Scientist: The target is a transcriptional antiterminator from Gammaproteobacteria, possibly just one domain of it. Its site combines a largely helical hydrophobic patch with polar loops and nearby strands, and the binder is a nanobody.

Target: MNNRNRKGSTTTESSKDYQPFIKVADISSLGRSHRVFGHKTKRTHHLLSDLELAVFLLFEWQSSTEDIQEQFPLDINITKQIADDVGIKHPSQKGELKIMTTDFYVISKNINSVTSQLALQAKYSNHLDDNRTIEKLELERRYWEQKDVDFKIITEKDIPRAVTDNIKWLYPSKNTYLITIEKNDFTFYSEQIIESPTLKIIDFCKKIDSSYDHPLGTALGKLKNLIAHGYISFDIRKDYRKIVCAELSIVDKVYSNYIDRELKHASNQ

Starting nanobody: QLQLVESGGGLVQAGGSMRLSCAASRNISNLLVGWHRQAPGKQRELVAKIEFILPNYADSVKGRFTISRDNTKNTVYLQMNSLKVEDTAVYYCAAEDVKYEEVYWGQGTQVTVSS

The two are predicted to dock like this:
Amino acid sequence: MNNRNRKGSTTTESSKDYQPFIKVADISSLGRSHRVFGHKTKRTHHLLSDLELAVFLLFEWQSSTEDIQEQFPLDINITKQIADDVGIKHPSQKGELKIMTTDFYVISKNINSVTSQLALQAKYSNHLDDNRTIEKLELERRYWEQKDVDFKIITEKDIPRAVTDNIKWLYPSKNTYLITIEKNDFTFYSEQIIESPTLKIIDFCKKIDSSYDHPLGTALGKLKNLIAHGYISFDIRKDYRKIVCAELSIVDKVYSNYIDRELKHASNQ
Amino acid sequence: QLQLVESGGGLVQAGGSMRLSCAASRNISNLLVGWHRQAPGKQRELVAKIEFILPNYADSVKGRFTISRDNTKNTVYLQMNSLKVEDTAVYYCAAEDVKYEEVYWGQGTQVTVSS
Repeated sequence: MNNRNRKGSTTTESSKDYQPFIKVADISSLGRSHRVFGHKTKRTHHLLSDLELAVFLLFEWQSSTEDIQEQFPLDINITKQIADDVGIKHPSQKGELKIMTTDFYVISKNINSVTSQLALQAKYSNHLDDNRTIEKLELERRYWEQKDVDFKIITEKDIPRAVTDNIKWLYPSKNTYLITIEKNDFTFYSEQIIESPTLKIIDFCKKIDSSYDHPLGTALGKLKNLIAHGYISFDIRKDYRKIVCAELSIVDKVYSNYIDRELKHASNQ
Repeated sequence: QLQLVESGGGLVQAGGSMRLSCAASRNISNLLVGWHRQAPGKQRELVAKIEFILPNYADSVKGRFTISRDNTKNTVYLQMNSLKVEDTAVYYCAAEDVKYEEVYWGQGTQVTVSS
């Protein structure tokens, strides 16, 4: 589709209705592939490598991310023209042109509701020495350049392992819709965290369970819920196993709203 | 409430380098942070931003400027290399809480690039 014929060119599909060009079931692979529910998109995503999973989790966790479209098909007429223009052989199979895909097309919204788009190709760094890989990436770069969309190549070196590990650790707590964030839990854990600044969060949680005769894992489950839903935070660049309570932050906006509700409740009694 | 204080601005020769710092009064590790600039007679424009890992830059500064952050010091940096006269502006640090639609701004620091 030629963007010249559209005012304010936009992606027309709803994030929930998006269908990736390549699904996990479509490939025969000895590598790792993943099906992961996206809470922002309300659909299952098809991710074709551990690196694609890491990229997906990063953007799913970002507050500004609105939509993530994996295995995005490129307009074959445009990619063919680009290949002819630059003298690169277009991907083909048995003499027929093969539709090219970009691993991710990400839509973000910032302050003032300004929407931005980013196209991403995920490649392990040791694959960037291959001339054919470089040629295909140049076709993609030119494709997105024509669309006035930033194109980036992301490798395993761009995403610290701690970030991926932390998000994987917290992600099930986003899946747990039925776990309610209680007002008393927020207040209680916020106060207890301040009182135990040097304890690692795992040890802190064990101490709480022991002190209050809770089943093992109760405090950890509640703390993970508070973190995954944005009531409490830490720098996800540091491995959660090394985080002490002093490194946890209470999100000011959430805490202020909670305190205001507590004061309102008390005055009505 | 979040206060942002910029430092490191001043006068520099074209082709030179300068590093701006922005100290935050509390933890900003989960905020989208960035630098904007406003030249005389122009609108404020985005220079660089970063939420977690991937920075984003204005086309005019790509390859010359680098945004970084040190969350243990609640500080955001802008390394500016190969400075041009057109980079002359007041540079503002910004922190955005995208979830609650709140933006915090510093007071700005002047960068002047002389020919």

Colleague: Every structure and binding change here is computed, and none is measured. Numbering runs sequentially along each chain, without an antibody scheme. Each variant is made from the best design so far, the reference, and compared with it.

Scientist: Binder E51, in CDR2, hydrogen-bonds to target S64 and the S63 backbone, while I53 rests on target L58 and P160. Is E51K+I53Y predicted to be a tighter or a looser binder than the reference?

Colleague: Far looser, by prediction, with no reliable pose. Reversing the charge may break those hydrogen bonds, or tyrosine may crowd its neighbours.

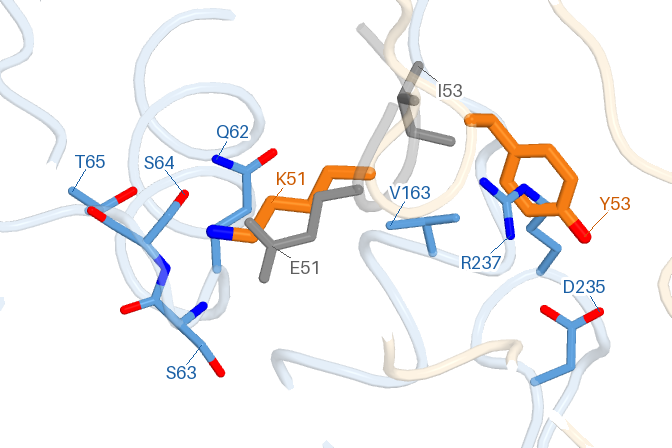
E51K+I53Y near target Q62, S63, S64 and V163, with old side chains gray, new ones orange and target residues blue. Only one of the repeated predictions is pictured each time, with dashes for its possible hydrogen bonds; some don't hold up in repeat predictions, and the text doesn't count them.

Scientist: Binder Y100, in CDR3, lies against target K253 and V254. What impact is I53N+Y100R expected to have on binding strength?

Colleague: Predicted strength drops sharply. The placement is uncertain, but trading two packing side chains for strongly polar ones plausibly sacrifices hydrophobic contact.

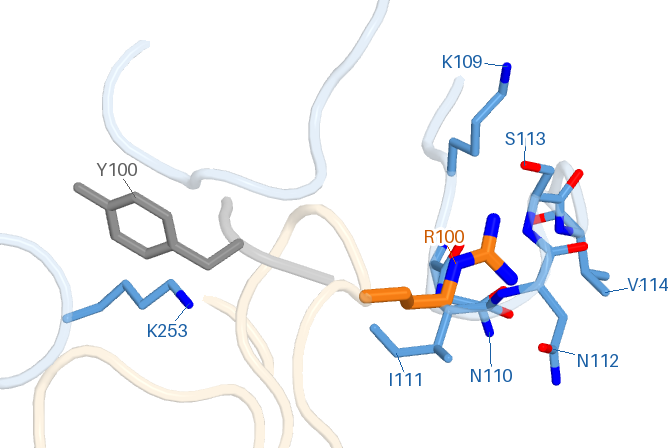
Y100R with target K253 and the stretch from K109 to V114.

Scientist: Binder S29, in CDR1, touches target D235, and K99 hydrogen-bonds to the target's H229 backbone. Suppose I claim S29I+K99R is predicted to bind better. Do you agree?

Colleague: I agree, its predicted binding improves, and it becomes the reference. I29 meets target F234, and R99 bonds to the target's G230 backbone. Hydrophobic burial or arginine's reach could help, as could binder R69 no longer sitting near the like charge of target R237.

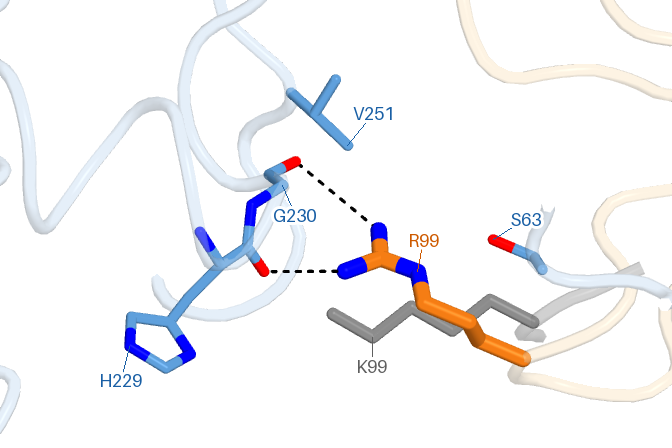
K99R beside target H229 and G230.

Scientist: Binder I29 now sits on target F234, while I50 only grazes target R237. What does I29H+I50W do to the interaction?

Colleague: It loosens the modelled interaction greatly. Yet H29 contacts target S233, F234 and D235 and adds a hydrogen bond, while W50 still grazes R237. The contacts don't explain the loss.

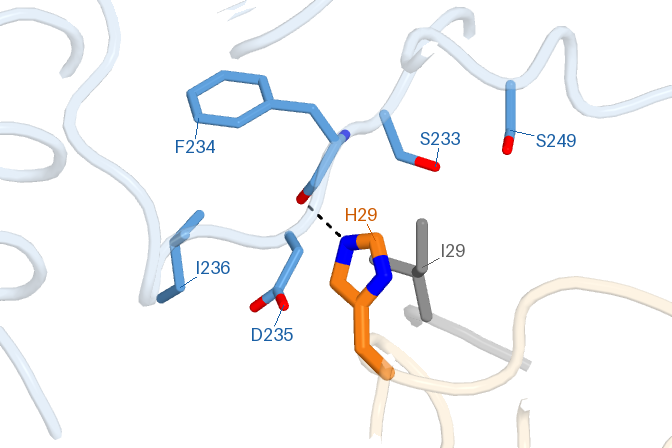
I29H beside target S233, F234 and D235.

Scientist: Binder N30 hydrogen-bonds to target S233, and E51 to target S63 and S64. Is modelled binding tighter or looser after N30R+E51Q?

Colleague: Much looser in the prediction, without a dependable pose. Arginine may be too long for asparagine's place, and neutral glutamine may hold the serine loop less well than a carboxylate.

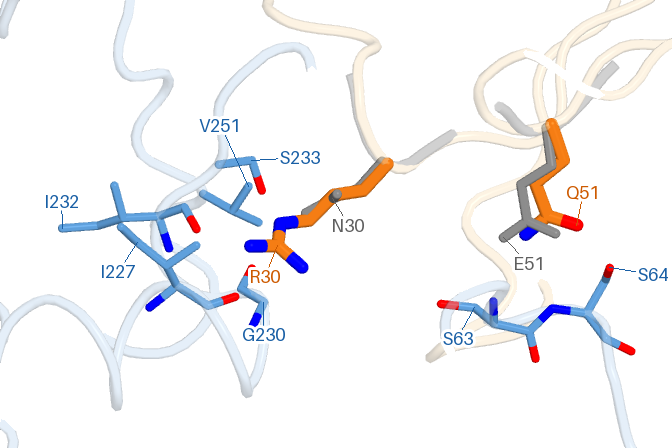
N30R+E51Q near target S63, S64 and S233.

Scientist: Binder E96 touches target N110 and I111 and bonds to the I111 backbone, while R99 bonds to target G230. Is E96V+R99K expected to be tighter or looser than the reference?

Colleague: Looser, as computed. V96 still touches I111, but its side chain cannot hydrogen-bond, and K99 finds no stable partner. Bonds to target S249 and R237 also disappear, so lost polar contacts are a likely cause.

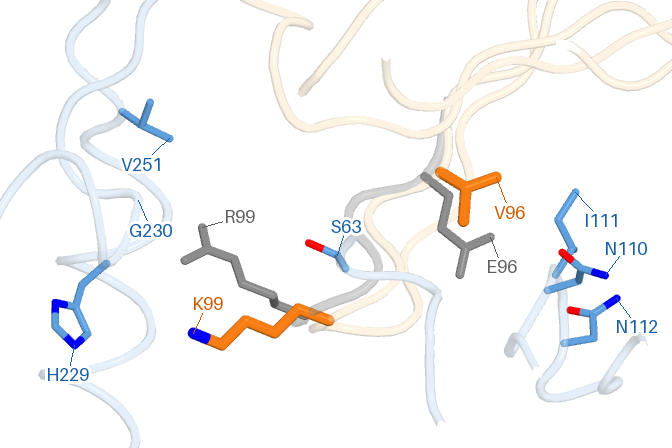
E96V+R99K near target N110, I111 and G230.

Scientist: N30T+R99S replaces the binder's partners for target S233 and G230. How does computed binding strength respond?

Colleague: It is expected to fall steeply. No trustworthy pose emerges, though the shorter side chains might fail to reach those partners.

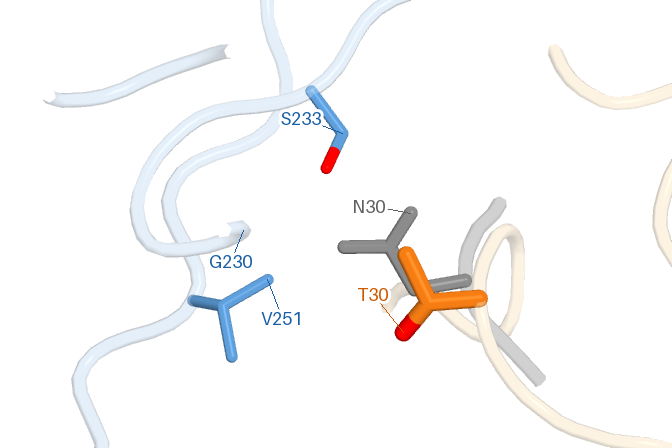
N30T with target G230, S233 and V251.

Scientist: Binder E51 holds the backbone of target S63 and S64, and Y100 leans on target K253. Would you agree that E51D+Y100F is predicted to bind better?

Colleague: No, it is predicted to bind worse. F100 keeps the K253 contact. D51 still bonds to S64 but loses both backbone bonds, suggesting that aspartate, one carbon shorter, cannot reach far enough.

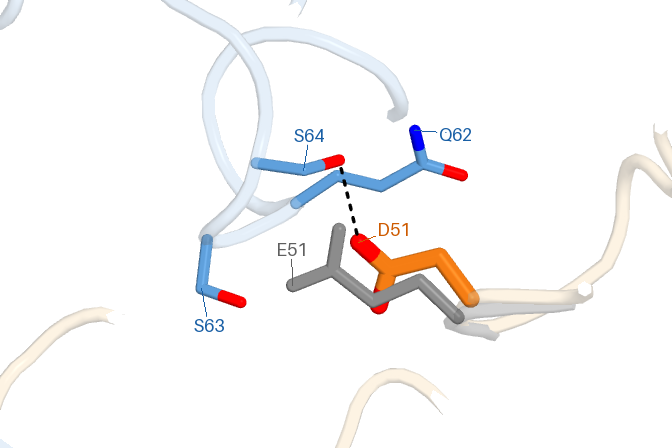
E51D beside target Q62, S63 and S64.

Scientist: Binder F52 nestles among target L58, W61, Q62 and I236, its backbone bonded to target R237, which I50 brushes. What does I50P+F52L do?

Colleague: It greatly loosens the predicted interaction. The pose shifts, P50 has no lasting contact, and L52 meets target W61, Q62 and V163, its backbone now bonding to Q62. Proline may distort CDR2, although this pair cannot establish that.

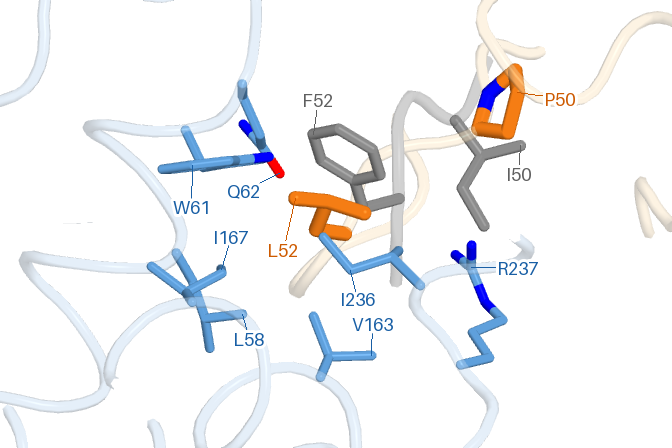
I50P+F52L near target W61, Q62, V163 and R237.

Scientist: E51D+R99K keeps the binder's charges facing the target's serine loop and G230. Tighter or looser in the prediction?

Colleague: Far looser, as modelled. D51 again misses the backbone bonds, and K99 only skims target H229 and R261. Preserving charge seems insufficient when hydrogen-bond geometry changes.

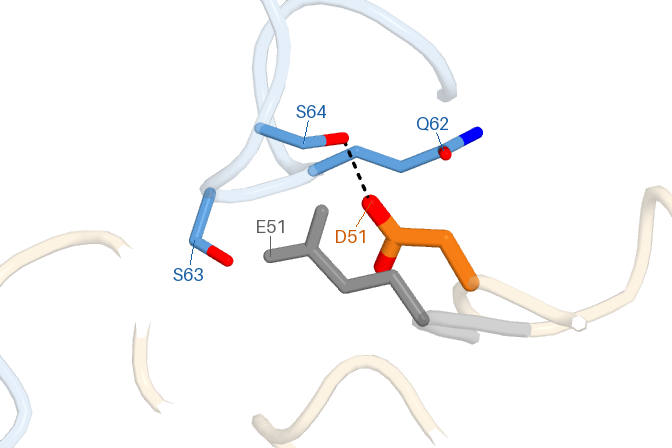
E51D with target Q62, S63 and S64.

Scientist: Binder F52 occupies the patch around target W61, and the P55 backbone bonds to target K152. Is F52Y+P55V modelled as tighter or looser than the reference?

Colleague: Much looser by prediction, and its placement is unresolved. Losing proline's rigidity could unsettle CDR2, but this pair alone cannot exclude an effect of the added hydroxyl.

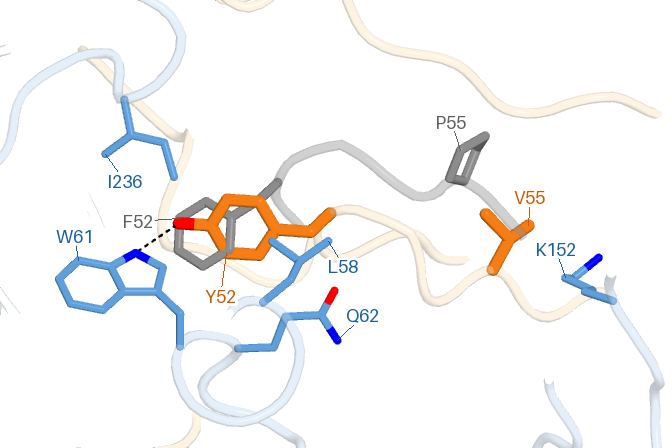
F52Y+P55V near target W61, Q62 and K152.

Scientist: Binder V98 rests on target S63 and S64, next to the patch F52 covers. What is the impact of F52L+V98G?

Colleague: Predicted strength is about unchanged. L52 contacts target L58, W61 and Q62, while G98 hardly reaches S63. New contacts, including binder W105 on target I111, may compensate. Leucine's acceptability here casts suspicion on I50P earlier.

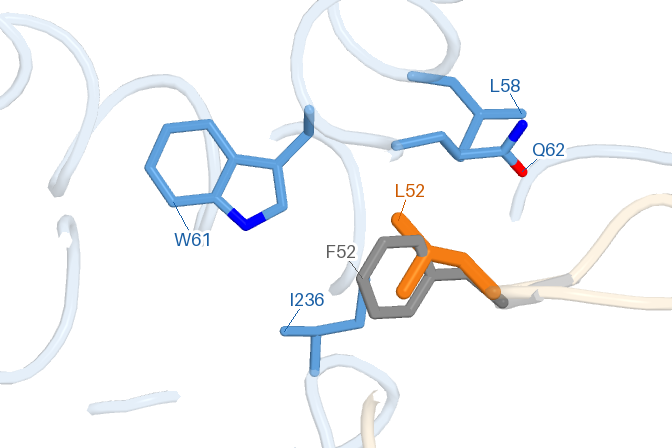
F52L among target L58, W61, Q62 and I236.

Scientist: Binder L54 sits against target L58, F59 and I154, and binder E102 forms a salt bridge with target K253. I propose that L54F+E102D is predicted to bind better. Agree or disagree?

Colleague: Disagree; it is predicted to bind far worse. F54 keeps leucine's partners and adds target L118 and L120, while D102 retains the salt bridge. Binder V98 slips off target S63, but the contacts hardly account for so large a loss.

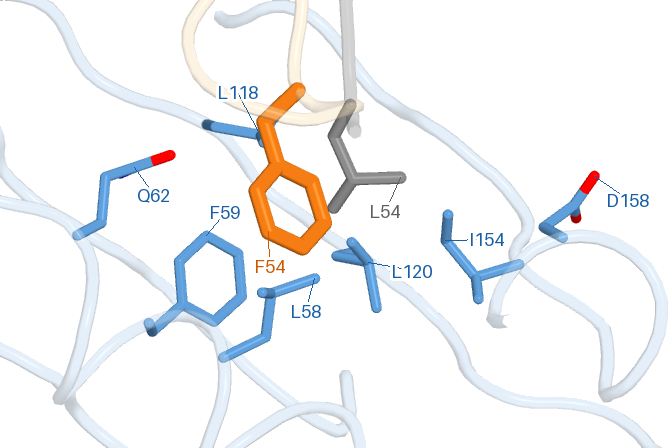
L54F among target L58, F59, L118, L120 and I154.

Scientist: Binder L32, in CDR1, just brushes target N110, and E102 pairs with target K253. What does L32Y+E102D do to the interaction?

Colleague: It loosens the computed interaction severely, leaving no credible pose. Tyrosine may be too bulky there. Both variants carrying E102D fare badly, so the shorter acid is also suspect, though neither isolates it.

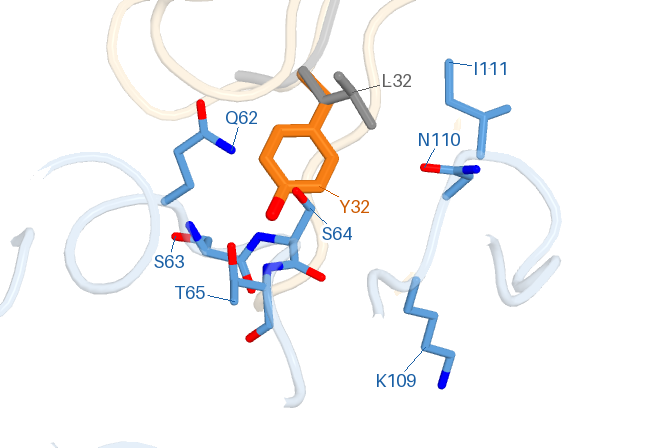
L32Y near target S63, S64, N110 and I111.

Scientist: Binder A94, at the start of CDR3, has no persistent target contact, while R99 bonds to the target's G230 backbone. Is predicted binding tighter or looser after A94Q+R99T?

Colleague: Neither, really; the prediction is about level, and the reference stays. Q94 also lacks a regular partner, and T99 hydrogen-bonds to target S63 instead, which may make up for the lost bond.

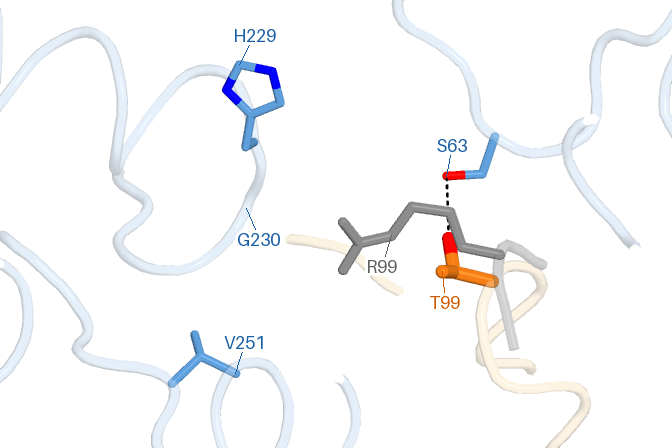
R99T with target S63, H229 and G230.

Scientist: Binder F52 contacts target L58, W61, Q62 and I236, and binder V103, in CDR3, touches target I111. Is F52Y+V103L expected to be tighter or looser than the reference?

Colleague: Tighter, by prediction, and it becomes the reference. Y52 gives up L58 but keeps the other three partners and its backbone bond to target R237. L103 stays on I111, and binder N27 loses its bond to target S249. The slightly larger side chains may fit more snugly, though the contacts show no clear gain. This also points toward P55V as the earlier problem.

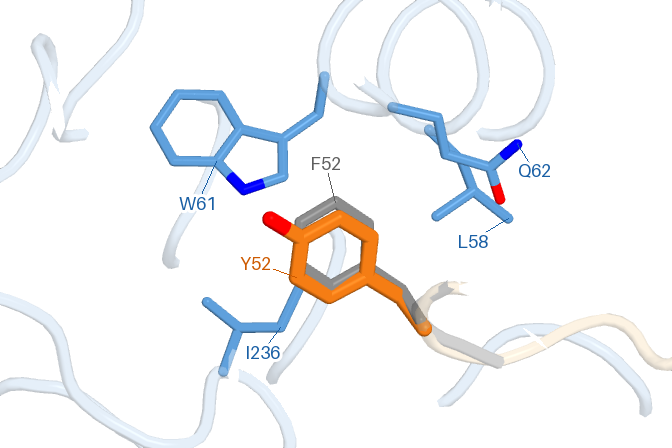
F52Y among target L58, W61, Q62 and I236.

Scientist: Binder N27, in CDR1, now rests on target S249, and Y52 on the patch around target W61. How does N27S+Y52I affect modelled binding strength?

Colleague: Predicted strength is about the same, so the reference stands. S27 hydrogen-bonds to S249, while I52 contacts target L58, W61, Q62 and I236 without the backbone bond to R237. The gains and losses may cancel.

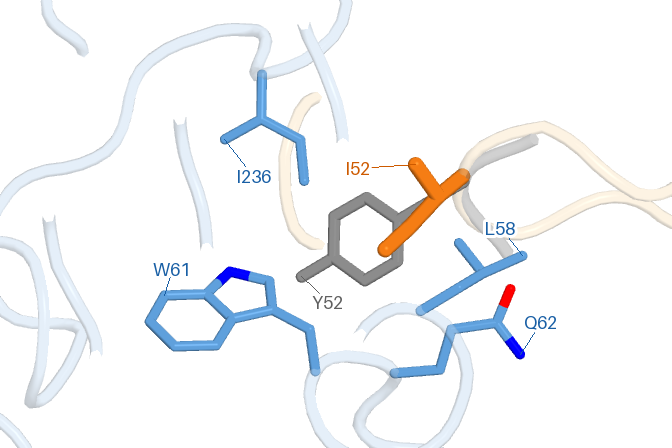
Y52I among target L58, W61, Q62 and I236.

Scientist: Which design comes out best overall?

Colleague: The one carrying S29I+F52Y+K99R+V103L. It is predicted to bind far better than the start, with a confidently modelled interface.

Final nanobody: QLQLVESGGGLVQAGGSMRLSCAASRNIINLLVGWHRQAPGKQRELVAKIEYILPNYADSVKGRFTISRDNTKNTVYLQMNSLKVEDTAVYYCAAEDVRYEELYWGQGTQVTVSS

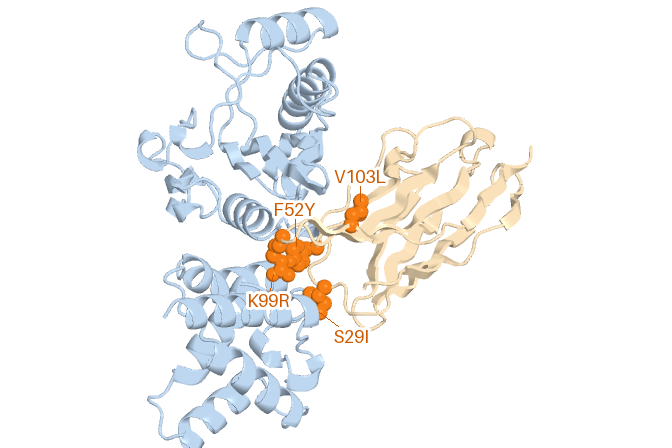
The final complex, with the target pale blue, the binder pale orange and the side chains of S29I+F52Y+K99R+V103L as orange spheres.

Scientist: So what does this target want from a binder?

Colleague: The predictions favor an interface centred on CDR2, although paired substitutions leave each position's role an inference. Glutamate at binder position 51 has the length and charge to hold target S63 and S64. Position 52 suits a hydrophobic or aromatic side chain against target W61 and Q62, with tyrosine in the best design and phenylalanine, leucine and isoleucine tolerated. Binder I53 and L54 cover the patch around target L58, and P55 bonds through its backbone to target K152.

Around that core, the predictions favor binder I29 on target F234, binder E96 and L103 on target I111, and binder E102 paired with target K253. Position 99 is less clear: arginine has no steady contact in the final complex and threonine is tolerated, yet both returns to lysine fare worse.

They argue against replacing binder N30, E51 or P55, putting tryptophan or proline at 50, adding aromatic bulk at 32, 53 or 54, and shortening E102. Neither keeping a charge nor adding contacts ensures better predicted binding.